# A minibinder for a putative peroxiredoxin from Sphingobium

A lone glutamate stands out on an otherwise largely nonpolar patch of our target, a putative peroxiredoxin from Sphingobium. Facing it is a 71-residue helical minibinder. Every structure and change in binding here is computed; none is measured.

Target sequence: MRDLRIIVTTGDAERLRGALVLACAQAALGGQASIFLQLDAVGLLQPSTQAPRDDAHRAAGLPTLATLVEEAVALGVTLTACQSGLALYRLSVGELPDGVEVGGPVSFLQATHDQARLILA

Starting binder: SEFERRLRRIAEEARAEIRAKGPGISEDEIRRILFRNARELPSNLSFSEMLEAARAHHRVRREALERIRRQ

Folding the sequences together gives this model.
Amino acid sequence: MRDLRIIVTTGDAERLRGALVLACAQAALGGQASIFLQLDAVGLLQPSTQAPRDDAHRAAGLPTLATLVEEAVALGVTLTACQSGLALYRLSVGELPDGVEVGGPVSFLQATHDQARLILA
Amino acid sequence: SEFERRLRRIAEEARAEIRAKGPGISEDEIRRILFRNARELPSNLSFSEMLEAARAHHRVRREALERIRRQ
């Protein structure tokens, strides 16, 4: 099964939520998934921020954004925050959710093999 | 539940296939076995069932990789 590699660039919580669900589905099929958060997407990892529509998801019996991040990490999904996005939001590495890595576009592309499935969310 | 029993059977079949390949099994072979066994999952999974399946496959993969590292 080809690796699934997803780039999220916007601060739209629904796009990151969708990427996390797809990554979890990849894990359910026995595959490997990675998510690279760039630009405004890194802002969604701020520790004190409730994501937009968390209340609506909770009411439907679905996890919050923060819970999805935790679940994905626990399933072996690689989450990487872009260094420039951390700078943009003045976010330190210690403020990231546990298990989220730091990297850049070059290292992300170096890890993206020719047969990998690359998706921009 | 029926889903939980089906998932346990799928996971045990994957474990058995991985073990049958012996200590020389590669990471790529493990992935192929997991993917093949995952085809037995129902196509209509709830979100919670999807997470249960993901957790089950993650455990099987981790167990197999730990065996390779000990060789």
């Amino acid at each position: 099964m080809r690796d699934l590699r997803i780039i999220v660039t916007t601060g739209d919580a629904e796009r990151l939520r969708g990427a996390l669900v797809l990554a979890c589905a990849q894990a359910a099929l026995g595959g490997q998934a990675s998510i690279f958060l760039q630009l405004d997407a890194v802002g969604l990892l701020q520790p004190s921020t409730q994501a937009p529509r968390d209340d609506a998801h909770r009411a439907a019996g679905l996890p919050t954004l923060a819970t999805l991040v935790e679940e994905a990490v626990a399933l072996g999904v690689t989450l990487t925050a872009c260094q420039s996005g951390l700078a943009l939001y003045r976010l330190s590495v210690g403020e990231l959710p546990d298990g989220v890595e730091v990297g850049g576009p070059v290292s992300f592309l170096q890890a993206t093999h020719d047969q990998a499935r690359l998706i921009l969310a | 539940s029926e889903f939980e029993r089906r998932l346990r059977r799928i996971a045990e079949e994957a474990r058995a296939e991985i073990r049958a390949k012996g200590p020389g099994i590669s990471e790529d072979e493990i992935r192929r076995i997991l993917f093949r066994n995952a085809r037995e999952l129902p196509s209509n999974l709830s979100f919670s069932e999807m997470l249960e399946a993901a957790r089950a496959h993650h455990r099987v993969r981790r167990e197999a990789l730990e065996r390779i590292r000990r060789q």

The binder's third helix lies against the target's helical residues C24, A28, E71 and L75, while its second reaches M1, D3 and L29. Each step mutates the baseline, the best binder so far.

## Step 1: R31N

Q: The binder's R31, in helix 2, forms a salt bridge with the target's D3. What verdict would you give R31N?

A: Neutral; predicted binding is flat, and the baseline stays. N31 only grazes the target's G30 and Q32, while the binder's R61 gains a hydrogen bond to the G30 backbone. The salt bridge seems dispensable, or its loss is offset.

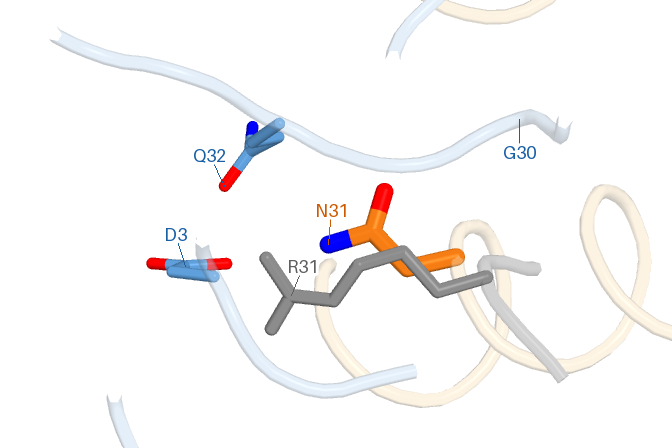
R31N near the target's D3, G30 and Q32, with the old side chain gray, the new one orange and target residues blue. Each close-up shows one of several predicted models, with close polar atoms joined by dashes; the text counts only contacts that most of the models share.

## Step 2: A54M and H57W

Q: In helix 3, A54 nestles against the target's A27, A28 and L75. H57 hydrogen-bonds to the target's A28 backbone and touches G30. Would A54M with H57W hurt binding?

A: Yes, it's predicted to hurt, so neither is kept. The model gives no reliable placement for this binder. Two larger side chains may crowd a close fit, though we cannot blame either alone.

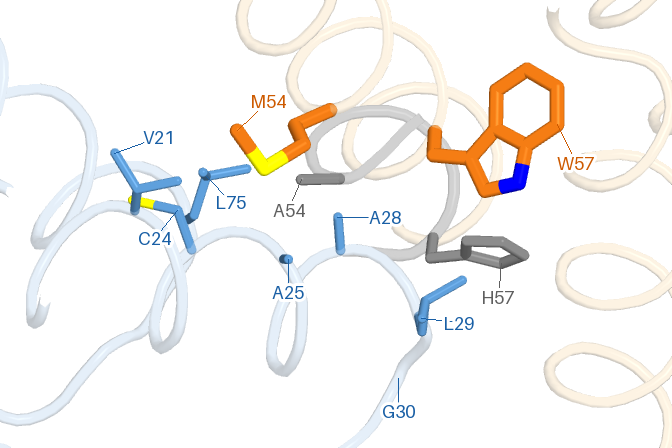
A54M and H57W beside target residues including C24, A28, G30 and L75.

## Step 3: F35M and R55V

Q: F35, in helix 2, rests on the target's M1. R55, in helix 3, forms a salt bridge with the target's E71 and leans on L75. Is the F35M, R55V variant a stronger binder?

A: No, it is predicted to be weaker and is dropped. Its position on the target is uncertain. Valine cannot pair with a glutamate and methionine lacks a flat ring, so either loss could matter.

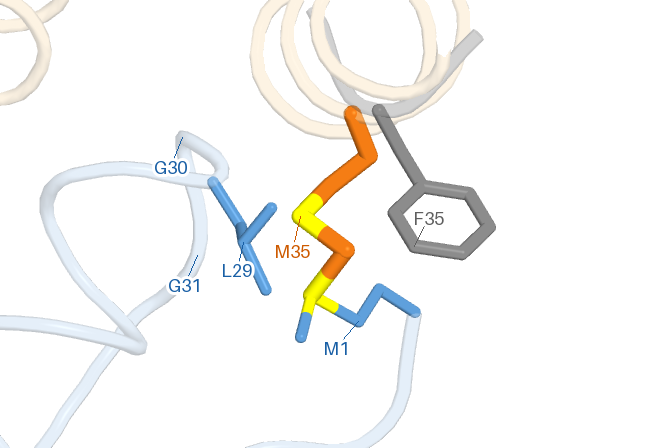
F35M with the target's M1, L29, G30 and G31.

## Step 4: E12D and L51M

Q: E12, in helix 1, has no lasting target contact. L51, in helix 3, lies against the target's C24 and E71. Does binding survive E12D and L51M intact?

A: Yes, and predicted binding improves greatly; both enter the baseline. M51 keeps those neighbours and adds the target's L75, while the binder's H58 gains a hydrogen bond to the target's A74 backbone. D12 makes no contact. A flexible, unbranched methionine plausibly fits better, but this step does not separate the two mutations.

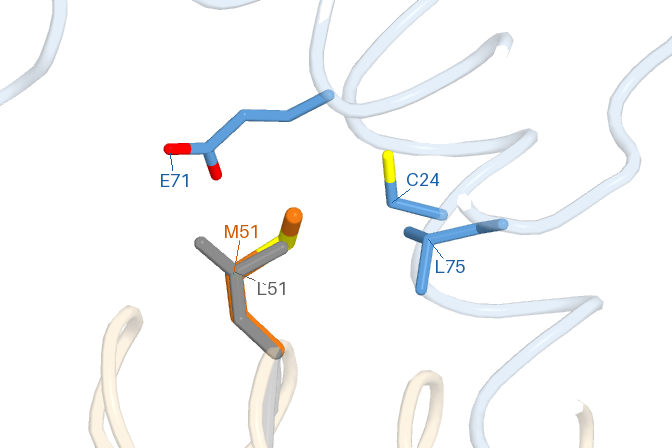
L51M among the target's C24, E71 and L75.

## Step 5: F47M

Q: F47, in helix 3, covers the target's L62, P63 and L68. Does the F47M variant hold on more tightly?

A: Seemingly not; its modelled grip loosens, and F47 stays. M47 retains the target's L62 and P63 but trades L68 for V21. A broad ring probably fills this hydrophobic patch better than a slender chain.

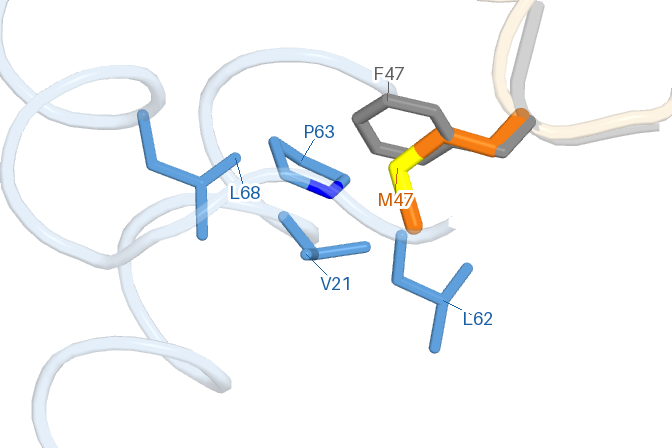
F47M with the target's V21, L62, P63 and L68.

## Step 6: M51V

Q: The binder's M51 touches the target's C24, E71 and L75. What is your verdict on M51V?

A: Strongly unfavourable; predicted binding falls sharply, so M51 remains. No dependable bound arrangement emerges. Valine is shorter and branches beside the backbone, so it probably lacks the reach needed here, and it also suits helices less well.

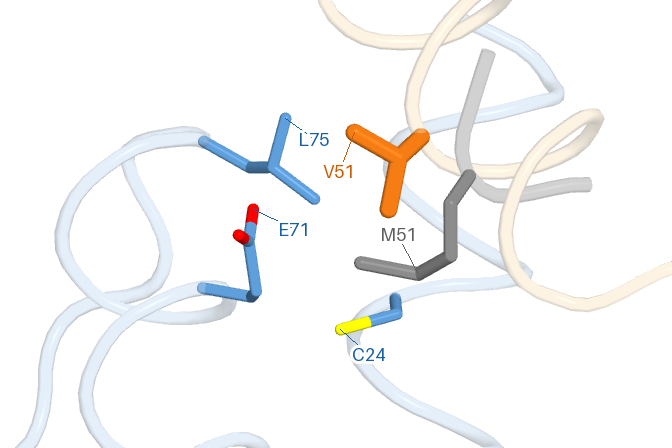
M51V beside the target's C24, E71 and L75.

## Step 7: E4L

Q: E4, in helix 1, makes no regular contact with the target. Would E4L hurt how the binder sticks?

A: No, no real effect is predicted, and the baseline stands. L4 is also out of reach, so its hydrophobic side chain presumably has no target surface to bury.

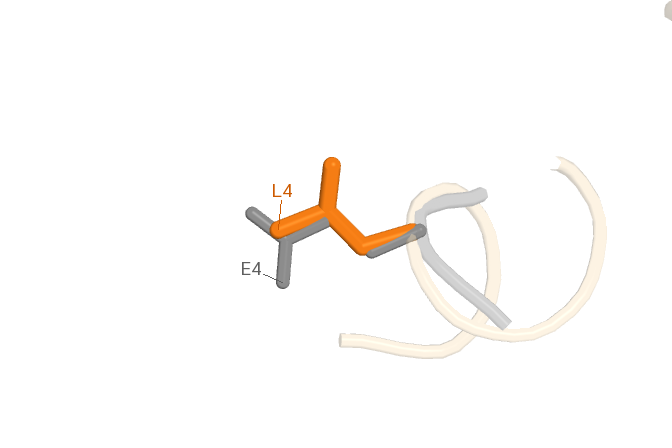
E4L, with no target residue close enough to draw.

## Step 8: M51L and H58A

Q: M51 sits against the target's C24, E71 and L75. H58, two turns along helix 3, touches L75 and hydrogen-bonds to the target's backbone at A74 and L75. Is the M51L, H58A variant stronger?

A: No, it is predicted to be far weaker, and we discard it. L51 touches only C24, and A58 scarcely reaches L75, although the binder's F47 picks up the target's V21. Alanine cannot make histidine's side-chain hydrogen bonds. Thinner packing and lost bonds may both contribute.

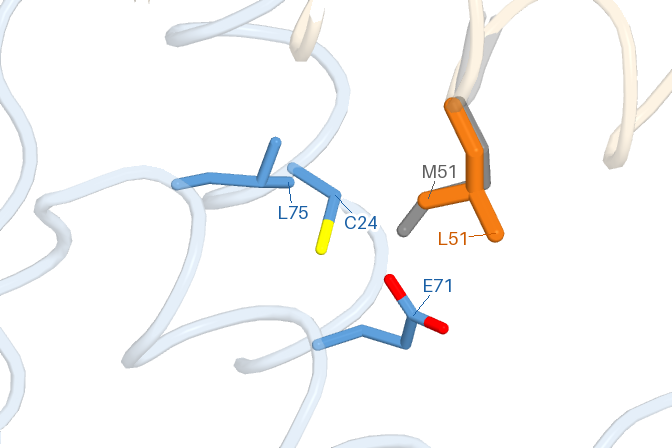
M51L near the target's C24, E71 and L75.

## Step 9: E13K and R32E

Q: Neither E13, in helix 1, nor R32, in helix 2, steadily engages the target. Does binding survive the charge reversals E13K and R32E?

A: Yes, intact in the prediction, but no better, so neither is adopted. The new residues also lack lasting contacts, which probably explains the indifference.

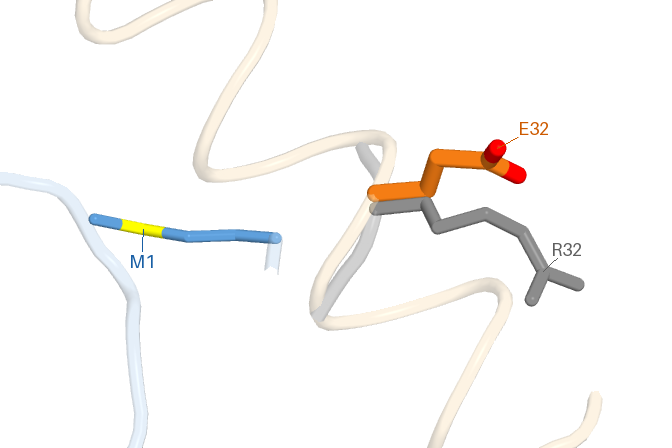
R32E with the target's M1.

## Step 10: R61L and I68P

Q: In helix 3, R61 hydrogen-bonds to the target's Q32, while I68 stays clear of the target. Does the variant with R61L and I68P hold on more tightly?

A: Seemingly yes; predicted binding improves, and both join the baseline. Neither new residue makes a steady contact. Instead, the binder's R31 now touches the target's G31 and hydrogen-bonds to the G30 and G31 backbone, while the binder's H57 leaves G30. Removing one arginine may make room for another, or the helix-breaking proline may alter the helix end; the pair leaves the cause open.

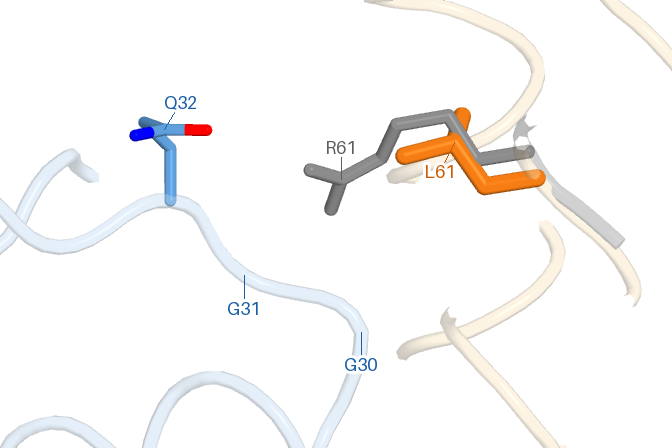
R61L near the target's G30, G31 and Q32.

## Step 11: R31L and F35N

Q: The binder's R31 now hydrogen-bonds to the target's Q32 and the G30 and G31 backbone, and lies against G31 and Q32. F35 rests on the target's M1. How would you judge R31L with F35N?

A: Unfavourable; predicted binding goes down, and the baseline holds. L31 keeps only a contact with Q32, and the binder's L34 loses G30. N35 still touches M1 and bonds to the target's L29 backbone, while the binder's E27 bonds to Q32. These gains apparently cannot repay the lost arginine bonds, the lost ring, or both.

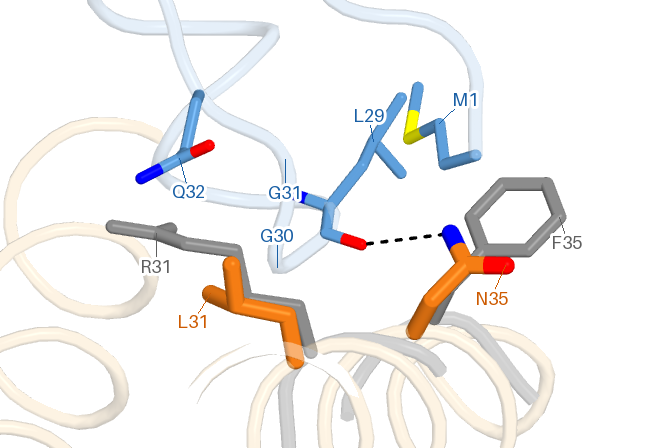
R31L and F35N with the target's M1, L29, G30, G31 and Q32.

## Step 12: A38R and R55M

Q: A38, in helix 2, abuts the target's L29, and R55 pairs with the target's E71 while touching L75. Would A38R and R55M hurt binding?

A: Yes, they're predicted to hurt badly, and both are set aside. R38 hardly touches L29, and M55 keeps L75 without the salt bridge. The binder's H57 regains the target's G30. A bulky charge beside a leucine, an unpaired glutamate, or both could be responsible.

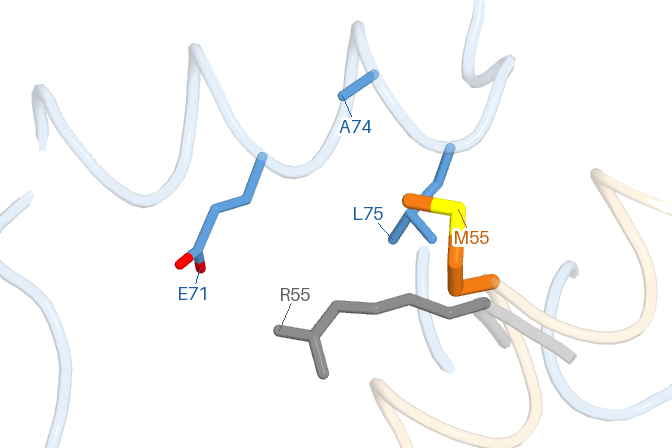
R55M beside the target's E71, A74 and L75.

## Step 13: H57M

Q: The binder's H57 hydrogen-bonds to the target's A28 backbone. Is the H57M variant a stronger binder?

A: Yes, stronger by prediction, and it becomes the baseline. M57 lies against A28, while the binder's A53 loses its contact there and R31 stops packing against the target's G31. Nonpolar cover for this alanine may be worth more than a hydrogen bond for which water competes.

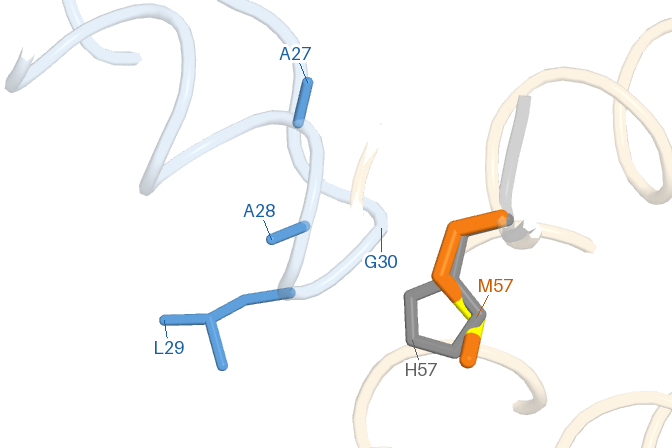
H57M with the target's A27, A28, L29 and G30.

## Step 14: E52A

Q: E52 belongs to helix 3 but has no steady target partner. Does binding survive E52A intact?

A: Yes, predicted binding holds level, and the baseline is unchanged. A52 has no partner either, suggesting that this position points away from the interface.

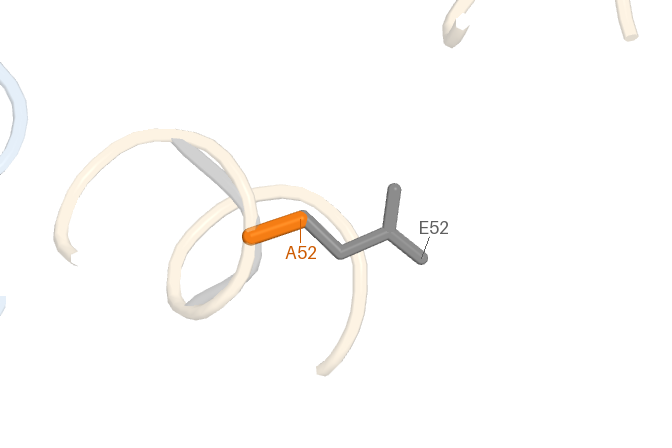
E52A, with no target residue near enough to show.

## Step 15: F47G and R55D

Q: F47 covers the target's L62, P63 and L68, and R55 engages E71 and L75. Does the F47G, R55D variant hold on more tightly?

A: Seemingly not; its modelled grip loosens drastically, and we keep neither. G47 makes no lasting contact, D55 just brushes L75, and the binder's H58 loses its bond to the target's A74. Glycine leaves the hydrophobic patch bare, and aspartate may repel E71, but their shares are unknown.

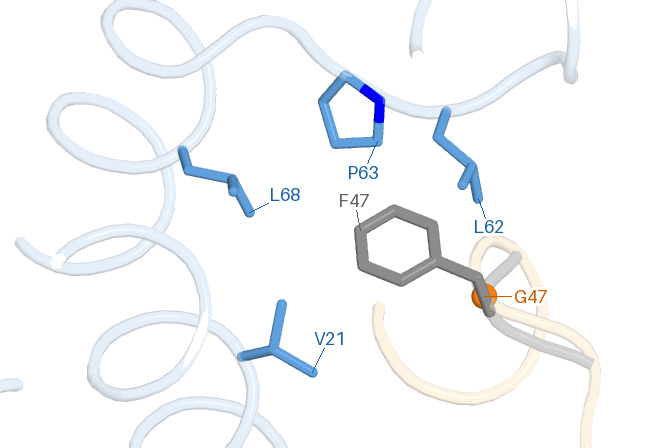
F47G with the target's V21, L62, P63 and L68.

## Step 16: K21A and E52A

Q: Neither K21, in helix 1, nor E52, in helix 3, consistently touches the target. What verdict would you give K21A with E52A?

A: Neutral; predicted binding is flat, so the baseline stays. Neither alanine engages the target, consistent with E52A alone.

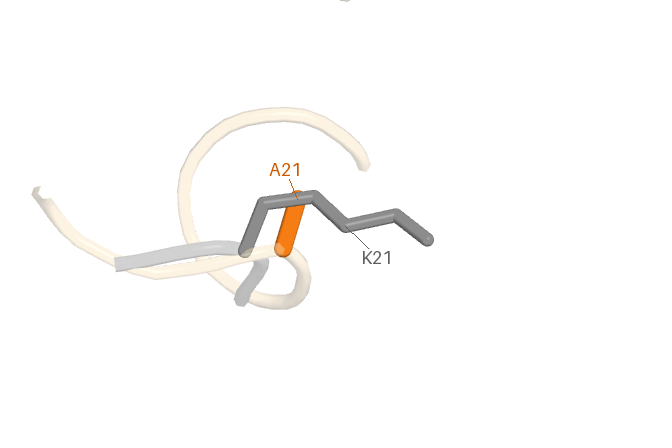
K21A, with no target residue within drawing range.

## What this target wants

The best design comes from step 13 and carries E12D, L51M, H57M, R61L and I68P. It is predicted to bind far better than the start, with a confidently modelled interface.

Final binder: SEFERRLRRIADEARAEIRAKGPGISEDEIRRILFRNARELPSNLSFSEMMEAARAMHRVLREALERPRRQ

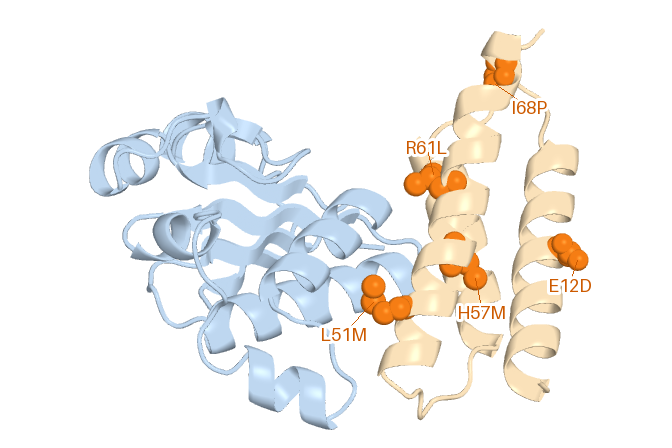
The final complex, with the target pale blue, the binder pale orange and side chains that differ from the start as orange spheres.

The predictions favour a mostly hydrophobic face on helix 3: an aromatic ring at binder position 47 over the target's L62, P63 and L68, a long methionine at 51 against C24 and E71, and another at 57 on A28. The binder's M50, never varied, covers the target's V21, C24 and A25.

The remaining preferences are less certain, because they rest on paired mutations. They favour small residues at binder positions 38 and 54, F35 against the target's M1, R55 paired with the target's E71, and H58 bonding to its A74 and L75 backbone. In the final arrangement, the binder's R31 supplies hydrogen bonds to the target's G30 and G31 backbone.

The predictions argue against shrinking positions 47 or 51, crowding the close-fitting alanines, or removing the positive charge opposite E71. Changes away from the interface mostly leave predicted binding where it is.